The surface of the target that the binder covers is a broad, greasy sheet of β-strands, unusually rich in methionine. Glutamine-bearing helices run along one side, and a loop of methionine, proline and glycine lies at one end. The target is an outer membrane lipoprotein-sorting protein from Bacteroidota, and the sequence used may be only one domain of it. The binder is a 69-residue minibinder built from three helices. Everything below was computed, structures and outcomes alike: the outcomes came from a model's confidence in the interface, and nothing was measured at the bench.

Target sequence: MKSSIVTFLILLFLTVSSNVQAQSLQEVLDKHFKAIGQESLLQKTSFEIKATVKQMGMEIPMTMKMKRPDKFRMEMEMQGQKMIQAYDGENGWMIMPGMGTEPQSLSGPQLEQAKEQANIDGELYNYEEKGSSAAFAGKVNVEGTPMFSIKLTAKDGSVKNYFIDTEKYFIRKVKVKANIQGQEMEIEQNLSEYKEFDGVMMATNIESKSPMGTANIIFEEIKFGITFDDSDFTKP

Starting binder: KKLTKKEVMKIMPDQAKDYYYEHEDKFDEYAKKNSGGGDDDDDEELVKLLLLLAIFITLIKNFSSIFSQ

Folding the sequences together gives this model.
Amino acid sequence: MKSSIVTFLILLFLTVSSNVQAQSLQEVLDKHFKAIGQESLLQKTSFEIKATVKQMGMEIPMTMKMKRPDKFRMEMEMQGQKMIQAYDGENGWMIMPGMGTEPQSLSGPQLEQAKEQANIDGELYNYEEKGSSAAFAGKVNVEGTPMFSIKLTAKDGSVKNYFIDTEKYFIRKVKVKANIQGQEMEIEQNLSEYKEFDGVMMATNIESKSPMGTANIIFEEIKFGITFDDSDFTKP
Amino acid sequence: KKLTKKEVMKIMPDQAKDYYYEHEDKFDEYAKKNSGGGDDDDDEELVKLLLLLAIFITLIKNFSSIFSQ
């Protein structure tokens, strides 16, 4: 009799603890999505970003185009070198520096990478439908600022830690663990200078720290509602 | 201080190194075309091209963290 009551209370406690963890995750994510205007982003069928990549003493203009449900094209050009990565919803292709304008089809892991890059809504939104899992990893101090920590594990096993500030619910840092040549490495992205674009809050400065050193990506212009032909994304 | 070819090759991602070696003849052709002949150690234009390759591949690998906020 008494052992049955104790067993019931233990099971109830475990159930309540699980629900509290799920509610904490959902509460942080819901506030984050509201703060960044995720609902407004879902209503955008296309957009264009113009940015500057600053790395290794170079300043390289970049244009990115995206069209729902799953098309993208990233283009860089400097000193006569055209560089493109694109995905048309089925096939991926690229133009590499030093190769003129000769496009190359993507296959295998590179094609899968391009498919993942066509994720317009971000990795946290509807992460379960994408085969990912997420967990609330607590409240931590990041360089003196309190942050919510969210661990995202993708279906391929890759792990990202998202750090969301507790005041505005913006993502401020993403840490990515990668295994390169048997060595575990950490890549850090710092997001700042949030600005509003037609109901969407986006970071306009991203500092990327990697084995290549530090890069700064500055978003100069973000436009929504641009009409793109599907041919803009198709291999020429 | 300008980077050398050796220094760029050391820091670039493996995917970029693989691409460089797979197409080494085309990169050599670029170096000849843009070299003044009798140059110093490294062709400055070839090193810039390799830097562009390294930067481009690195952006591709980190794309979702940069652009899919």

In the starting model, helix 3 of the binder (roughly residues 46 to 67) lay along the sheet. Its L52, F56, L59, F63 and F67 faced target residues such as M58, M74, M83, M64 and F72. Helix 2 reached the target's M96–M99 loop through Y19, H23 and K26. The binder's C-terminal tail, S68 and Q69, bonded to the target backbone at N119 and A203. Each mutant below was compared with the parent sequence, meaning the best design at that point.

The affinity conferred by E29K+S68N was predicted to equal that of the parent sequence, which was kept. Residue 29, on helix 2, had no steady target contact as either glutamate or lysine. In the tail, the S68 side chain had hydrogen-bonded to the backbone of the target's N119; N68 did the same and also reached the backbone of Q117. Presumably one polar side chain simply stood in for another.

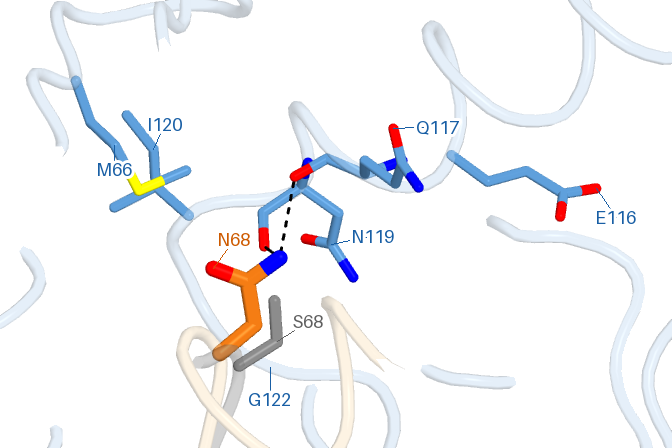
S68N near the target's Q117, N119 and I120, with the old side chain in gray, the new one in orange and target residues in blue. The close-ups each come from a single predicted structure, whose polar contacts are dashed; the discussion ignores those that don't recur across predictions.

For I55L+F56L+I60M+Q69L, predicted binding went sharply downward, and the parent sequence stayed. Three of the changes sat on helix 3. I55 had packed on Q55 and I60 of the target, F56 on M74, M83, I84 and M96, and I60 on Q85 and Q113. Q69, in the tail, had touched L191 and A203. The model gave no reliable placement for the mutant, so there were no new contacts to read. Leucine is smaller than phenylalanine and has no ring, which may have cost packing at 56, but the four changes cannot be separated.

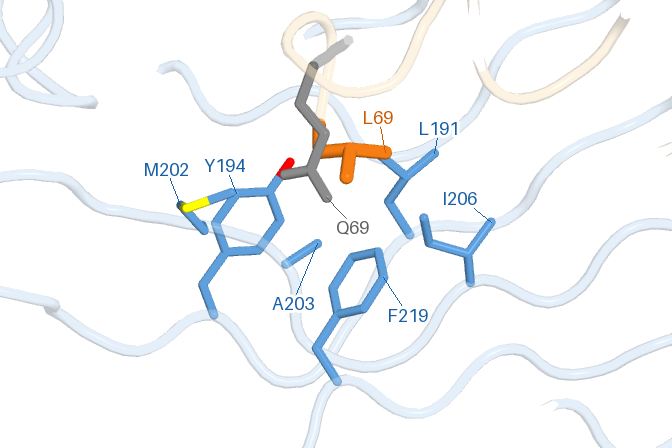
Q69L beside the target's L191, M202 and A203.

The predicted verdict on A54E+F56Y+F63W+F67M, all on helix 3, was much worse binding, so the parent sequence stood. A54 had packed on M212, whereas E54 only brushed Q55. Y56 kept M74 and M83 and bonded to Q85, but lost I84 and M96. W63 held M64, F72 and Q117 but not M74, and M67 moved from M62, M64 and I217 to F47 and I49, keeping F219. Many contacts survived, so they do not fully explain so large a drop. A charged glutamate in greasy surroundings is one possible cost.

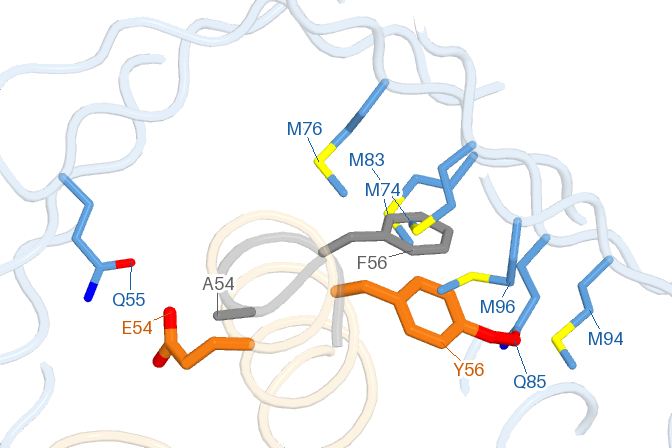
F56Y and A54E, with the target's Q55, M74, M83 and Q85 drawn.

L51M+N62W probably made no difference to binding, by the model's estimate, and the parent sequence was retained. On helix 3, M51 packed on the target's M56 and M58 just as L51 had. N62 had only grazed I187 and Q189, while W62 packed on I187. Elsewhere, A54 lost M212 and S68 lost its bond to N119. The tryptophan's extra greasy contact may have been offset by those losses.

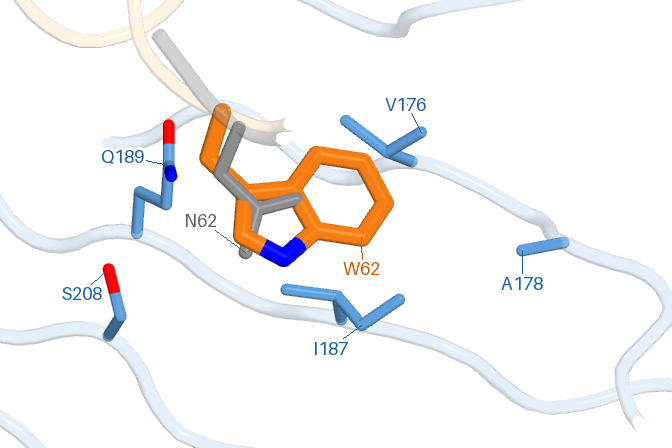
N62W beside the target's I187 and Q189.

Y30T+L49S+L51P+F63R, predicted call: no difference, and no change of parent sequence. On helix 2, T30 packed on G98 and M99 where Y30 had grazed Q81. On helix 3, S49 swapped L49's packing on Q81, P97 and G98 for a hydrogen bond to Q81, and P51 only skimmed M56 and M58. F63 had packed on M64, F72, M74 and Q117. R63 kept only Q117 of these, but its side chain bonded to both Q85 and Q117. Those polar bonds may have made up for the lost packing.

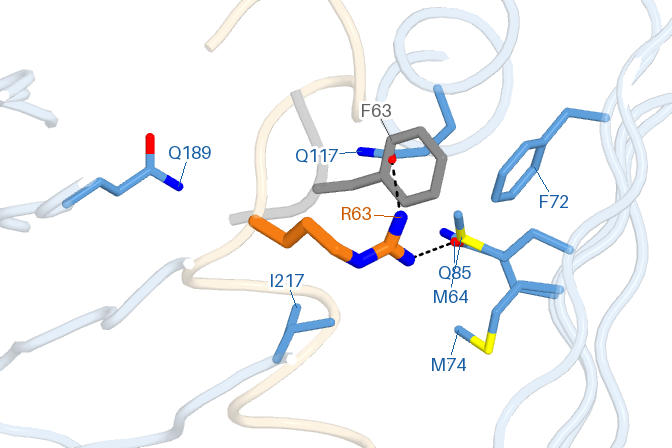
F63R among the target's M64, F72, Q85 and Q117.

The affinity conferred by Q15K+T58S was predicted to match that of the parent sequence, which carried on unchanged. Q15, on helix 2, had brushed the target's Q110, and K15 held nothing steadily. T58, on helix 3, had brushed S210 and M212; S58 brushed Q55 and M212. The backbone bond of I60 moved from Q117 to Q113. Both changed positions sat at the edge of the contact, so there was probably little to lose.

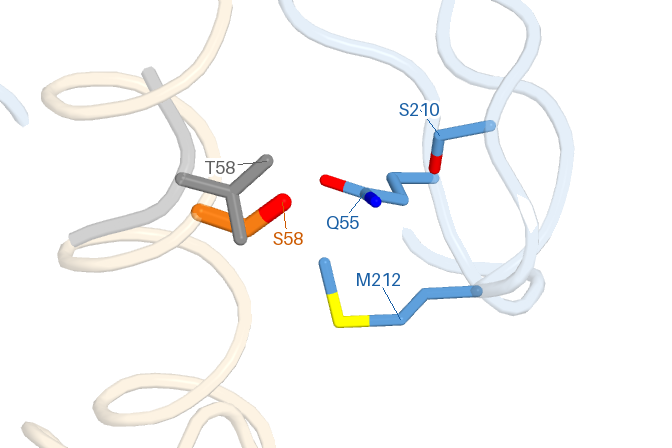
T58S near the target's Q55, S210 and M212.

For Q15F+L51T+I60V+Q69M, predicted binding moved neither up nor down, and the parent sequence was kept. F15 packed on the target's M94 and Q110. T51 still sat on M56 and M58. V60 packed on M74 and Q85, and its backbone bonded to Q113 and Q117. In the tail, M69 gave up L191 and A203 for M202, with a backbone bond to H32. The likely reason is that the smaller side chains at 51 and 60 still offered nonpolar surface.

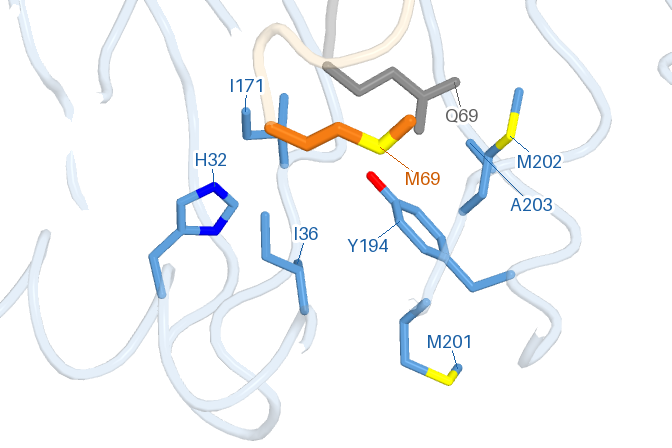
Q69M with the target's H32, M202 and A203 drawn.

The predicted verdict on M12A+L51Q was steady binding, with the parent sequence still in place. M12, in the loop between helices 1 and 2, had only brushed the target's M212, and so did A12. Q51 kept the packing on M56 and M58, and its side chain added a hydrogen bond to the backbone of M56. That bond may have paid for putting a polar group beside methionines.

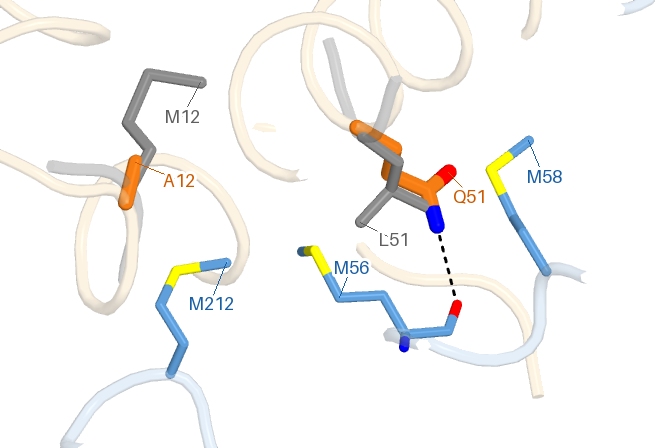
L51Q and M12A, with the target's M56, M58 and M212 drawn.

D14Q+K61D+F63Y+S65T probably made no difference to binding, again as modelled, and the parent sequence remained. Q14, at the start of helix 2, packed on the target's Q181 as D14 had. On helix 3, D61 bonded to Q113, which K61 had merely grazed. Y63 kept all four of F63's contacts: M64, F72, M74 and Q117. T65 kept S65's bond to K160, added one to Q189 and packed on V174. Tyrosine retains the aromatic ring, which probably explains why 63 held its place.

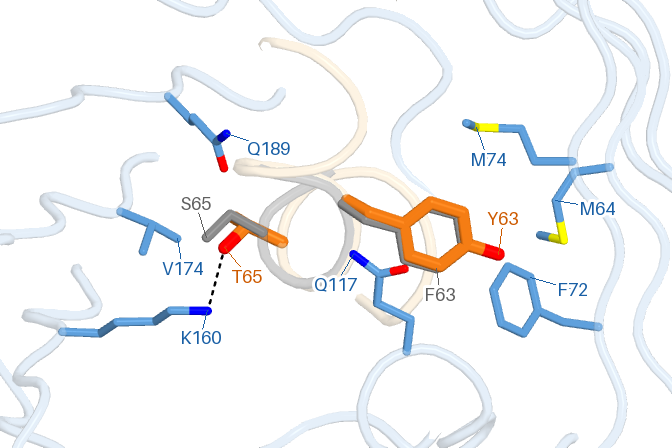
F63Y and S65T, with the target's M64, F72, K160 and Q189 drawn.

F63Y+Q69F, predicted call: no difference, and the parent sequence stayed. This time Y63 packed on the target's I206 and I217 instead of M64, F72, M74 and Q117. F69 packed on Q189, L191 and I206, giving up Q69's bond to the backbone of A203. I66 lost I206 and I217, while F67 picked up L41 and F47. The end of helix 3 had evidently resettled, perhaps because its aromatic side chains found other greasy neighbors.

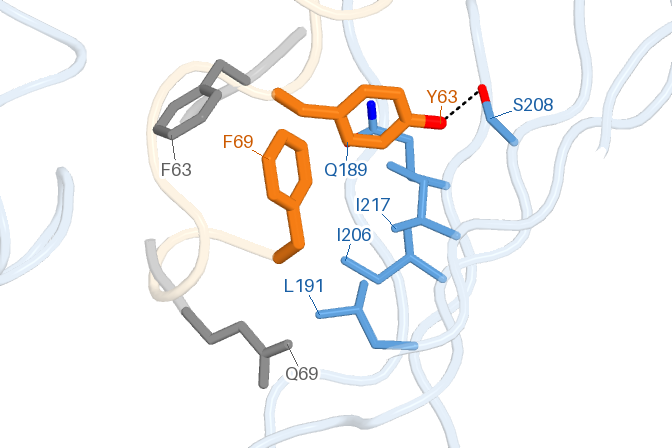
Q69F and F63Y near the target's L191, I206 and I217, with the old binder laid onto the new pose.

The affinity conferred by I11V+I66L was predicted to be level with that of the parent sequence, which was retained. V11, on helix 1, packed on the target's M212 as I11 had. L66, near the end of helix 3, kept I206 but lost I217. Both changes exchanged one nonpolar side chain for another of similar size, which is probably why so little moved.

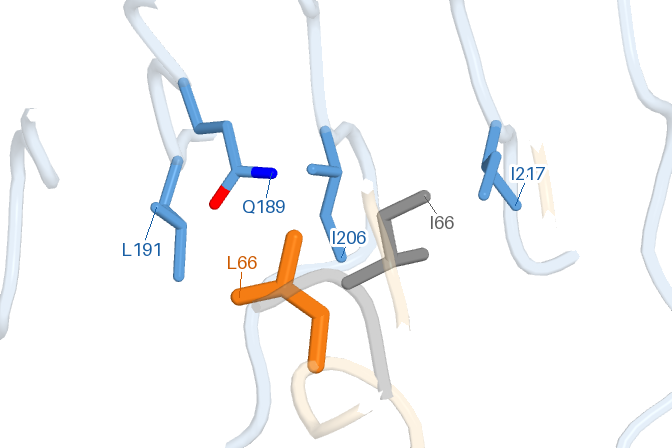
I66L beside the target's I206 and I217.

For F56K+Q69L, predicted binding went steeply downward, and the parent sequence was kept. F56 had packed on the target's M74, M83, I84 and M96, and Q69 on L191 and A203, with a bond to the backbone of A203. The mutant had no trustworthy pose, so its contacts are unknown. A positive charge among methionines is a plausible cause, though Q69L changed at the same time and its share is unclear.

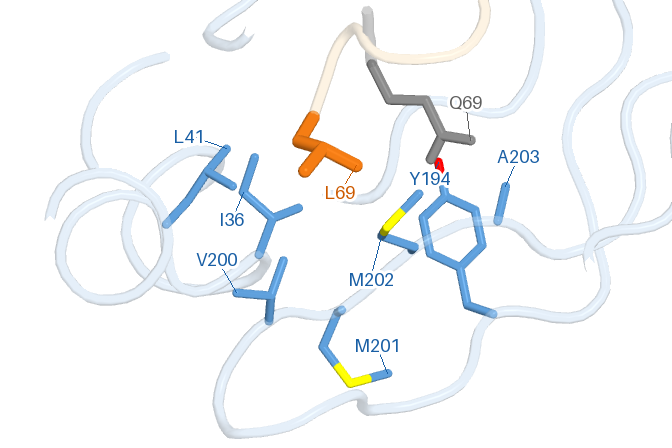
Q69L with the target's Y194, M202 and A203 drawn.

The predicted verdict on L49M+L52A+K61I+F63A, all on helix 3, was far worse binding, and the parent sequence held. L49 had packed on the target's Q81, P97 and G98, L52 on M58, I60, M78, Q81 and M83, and F63 on M64, F72, M74 and Q117. K61 had only grazed Q113. Again the model could not settle on a pose. Alanine is much smaller than leucine or phenylalanine, so lost greasy contact at 52 and 63 is a reasonable suspicion, but no more than that.

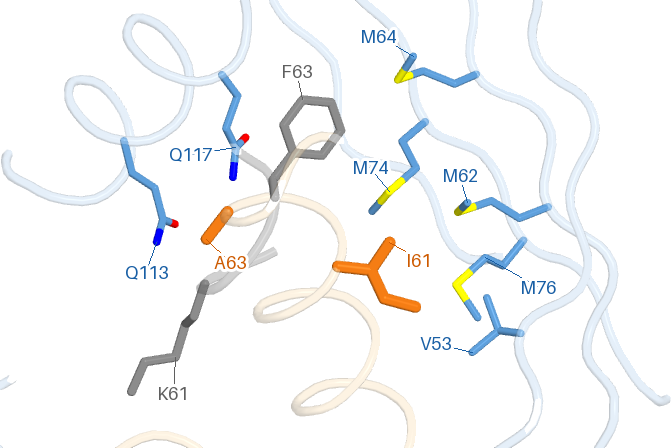
F63A and K61I near the target's M64, M74, Q113 and Q117, with the mutant laid onto the earlier design's pose.

I60M+S65T probably made no difference to binding in the model's terms, and the parent sequence was unchanged. M60 packed on the target's M74 and Q85 and kept the backbone bond to Q117, though it lost Q113. T65 kept the bond to K160 and the packing on Q189, and added V174. Methionine is nonpolar like isoleucine, which probably let it fill the same place.

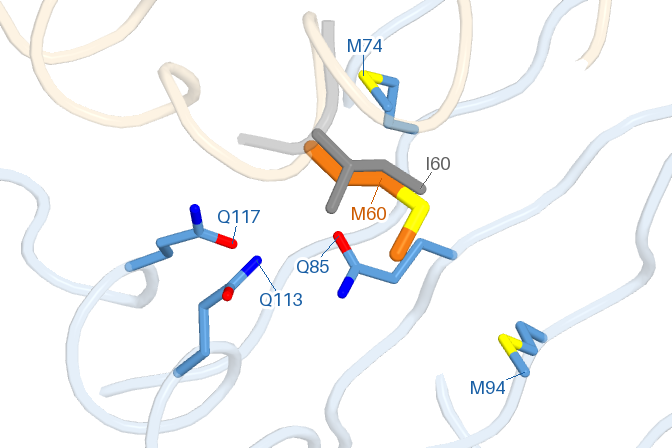
I60M with the target's M74, Q85, Q113 and Q117 drawn.

K48F+S68N, predicted call: better, and this mutant became the new parent sequence. K48, near the start of helix 3, had barely met the target's Q79, whereas F48 packed on M78 and Q79. The N68 side chain bonded to the backbone of I120 and D121 and packed on G122. I11 and A54 lost M212. Trading a charged side chain for an aromatic one beside a methionine is a likely source of the gain. S68N had made no difference alongside E29K, which also points towards K48F, but K48F was never tried alone.

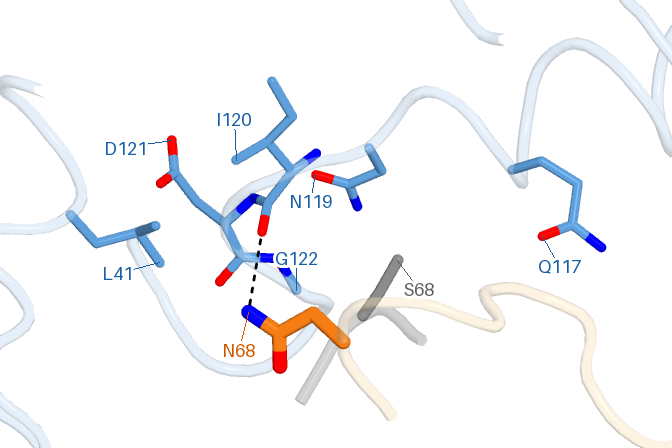
S68N near the target's N119, I120, D121 and G122.

The affinity conferred by F27I+L59V+K61E+S65T was predicted to exceed that of the new parent sequence, and all four changes were carried forward. On helix 2, I27 packed on the target's M99, where F27 had only grazed P97. On helix 3, V59 kept V53 and M74, gained M62 and lost I217. E61 had no steady contact. S65 had merely skimmed E116, Q117 and N119 in this parent, while T65 bonded to Q189 and packed on it and L191. D14 also gained a bond to the backbone of Q181. The firmer contacts at 27 and 65 may have helped, but the gain belongs to the group.

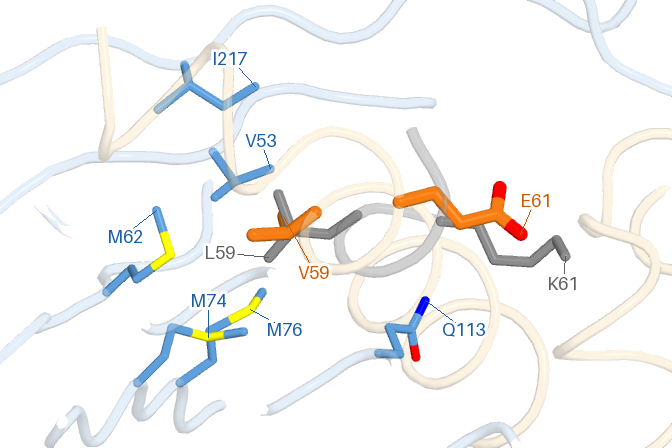
L59V and K61E, with the target's V53, M62, M74 and Q113 drawn.

The best design overall was therefore the starting binder with F27I, K48F, L59V, K61E, S65T and S68N. Its predicted binding was far better than the start's.

Final binder: KKLTKKEVMKIMPDQAKDYYYEHEDKIDEYAKKNSGGGDDDDDEELVFLLLLLAIFITVIENFSTIFNQ

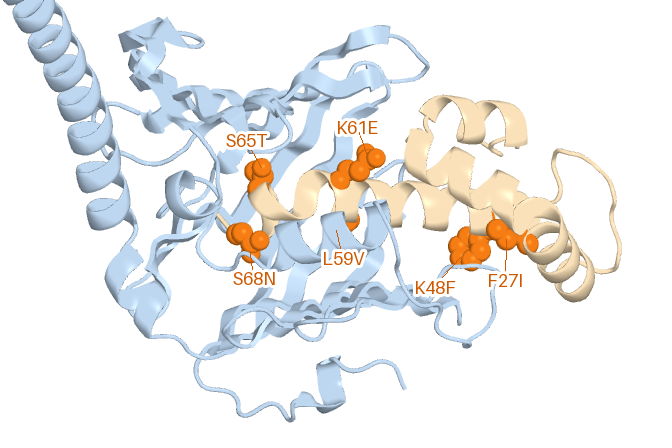
The whole final complex, with the target in pale blue, the binder in pale orange and the side chains that differ from the start as orange spheres.

What this target wants, as far as the predictions go, is a long greasy helix laid along its methionine-rich strands, with polar groups at the rim. Binder positions 48, 52, 56, 59, 63 and 67 carry much of that face. The predictions favor phenylalanine at 56: leucine, tyrosine and lysine there all appeared in mutants that fell far behind, though always with other changes. Position 52 probably needs a large nonpolar side chain, since alanine appeared only in a failing group. An aromatic at 48 is favored over lysine. Position 63 accepted phenylalanine, tyrosine or a well-bonded arginine, while tryptophan and alanine turned up only in failing groups.

Positions 51, 60 and 66 were more forgiving. At 60 and 66, only nonpolar replacements were tried. At the rim, threonine at 65 and asparagine at 68 suit the target's Q189 and the exposed backbone near N119, though neither was shown to help by itself. Positions 12, 15, 29, 58 and 61 made little contact and mattered little. The things to avoid are charge in the methionine pocket around 56, probably glutamate at 54, and shrinking the large nonpolar side chains in the middle of helix 3.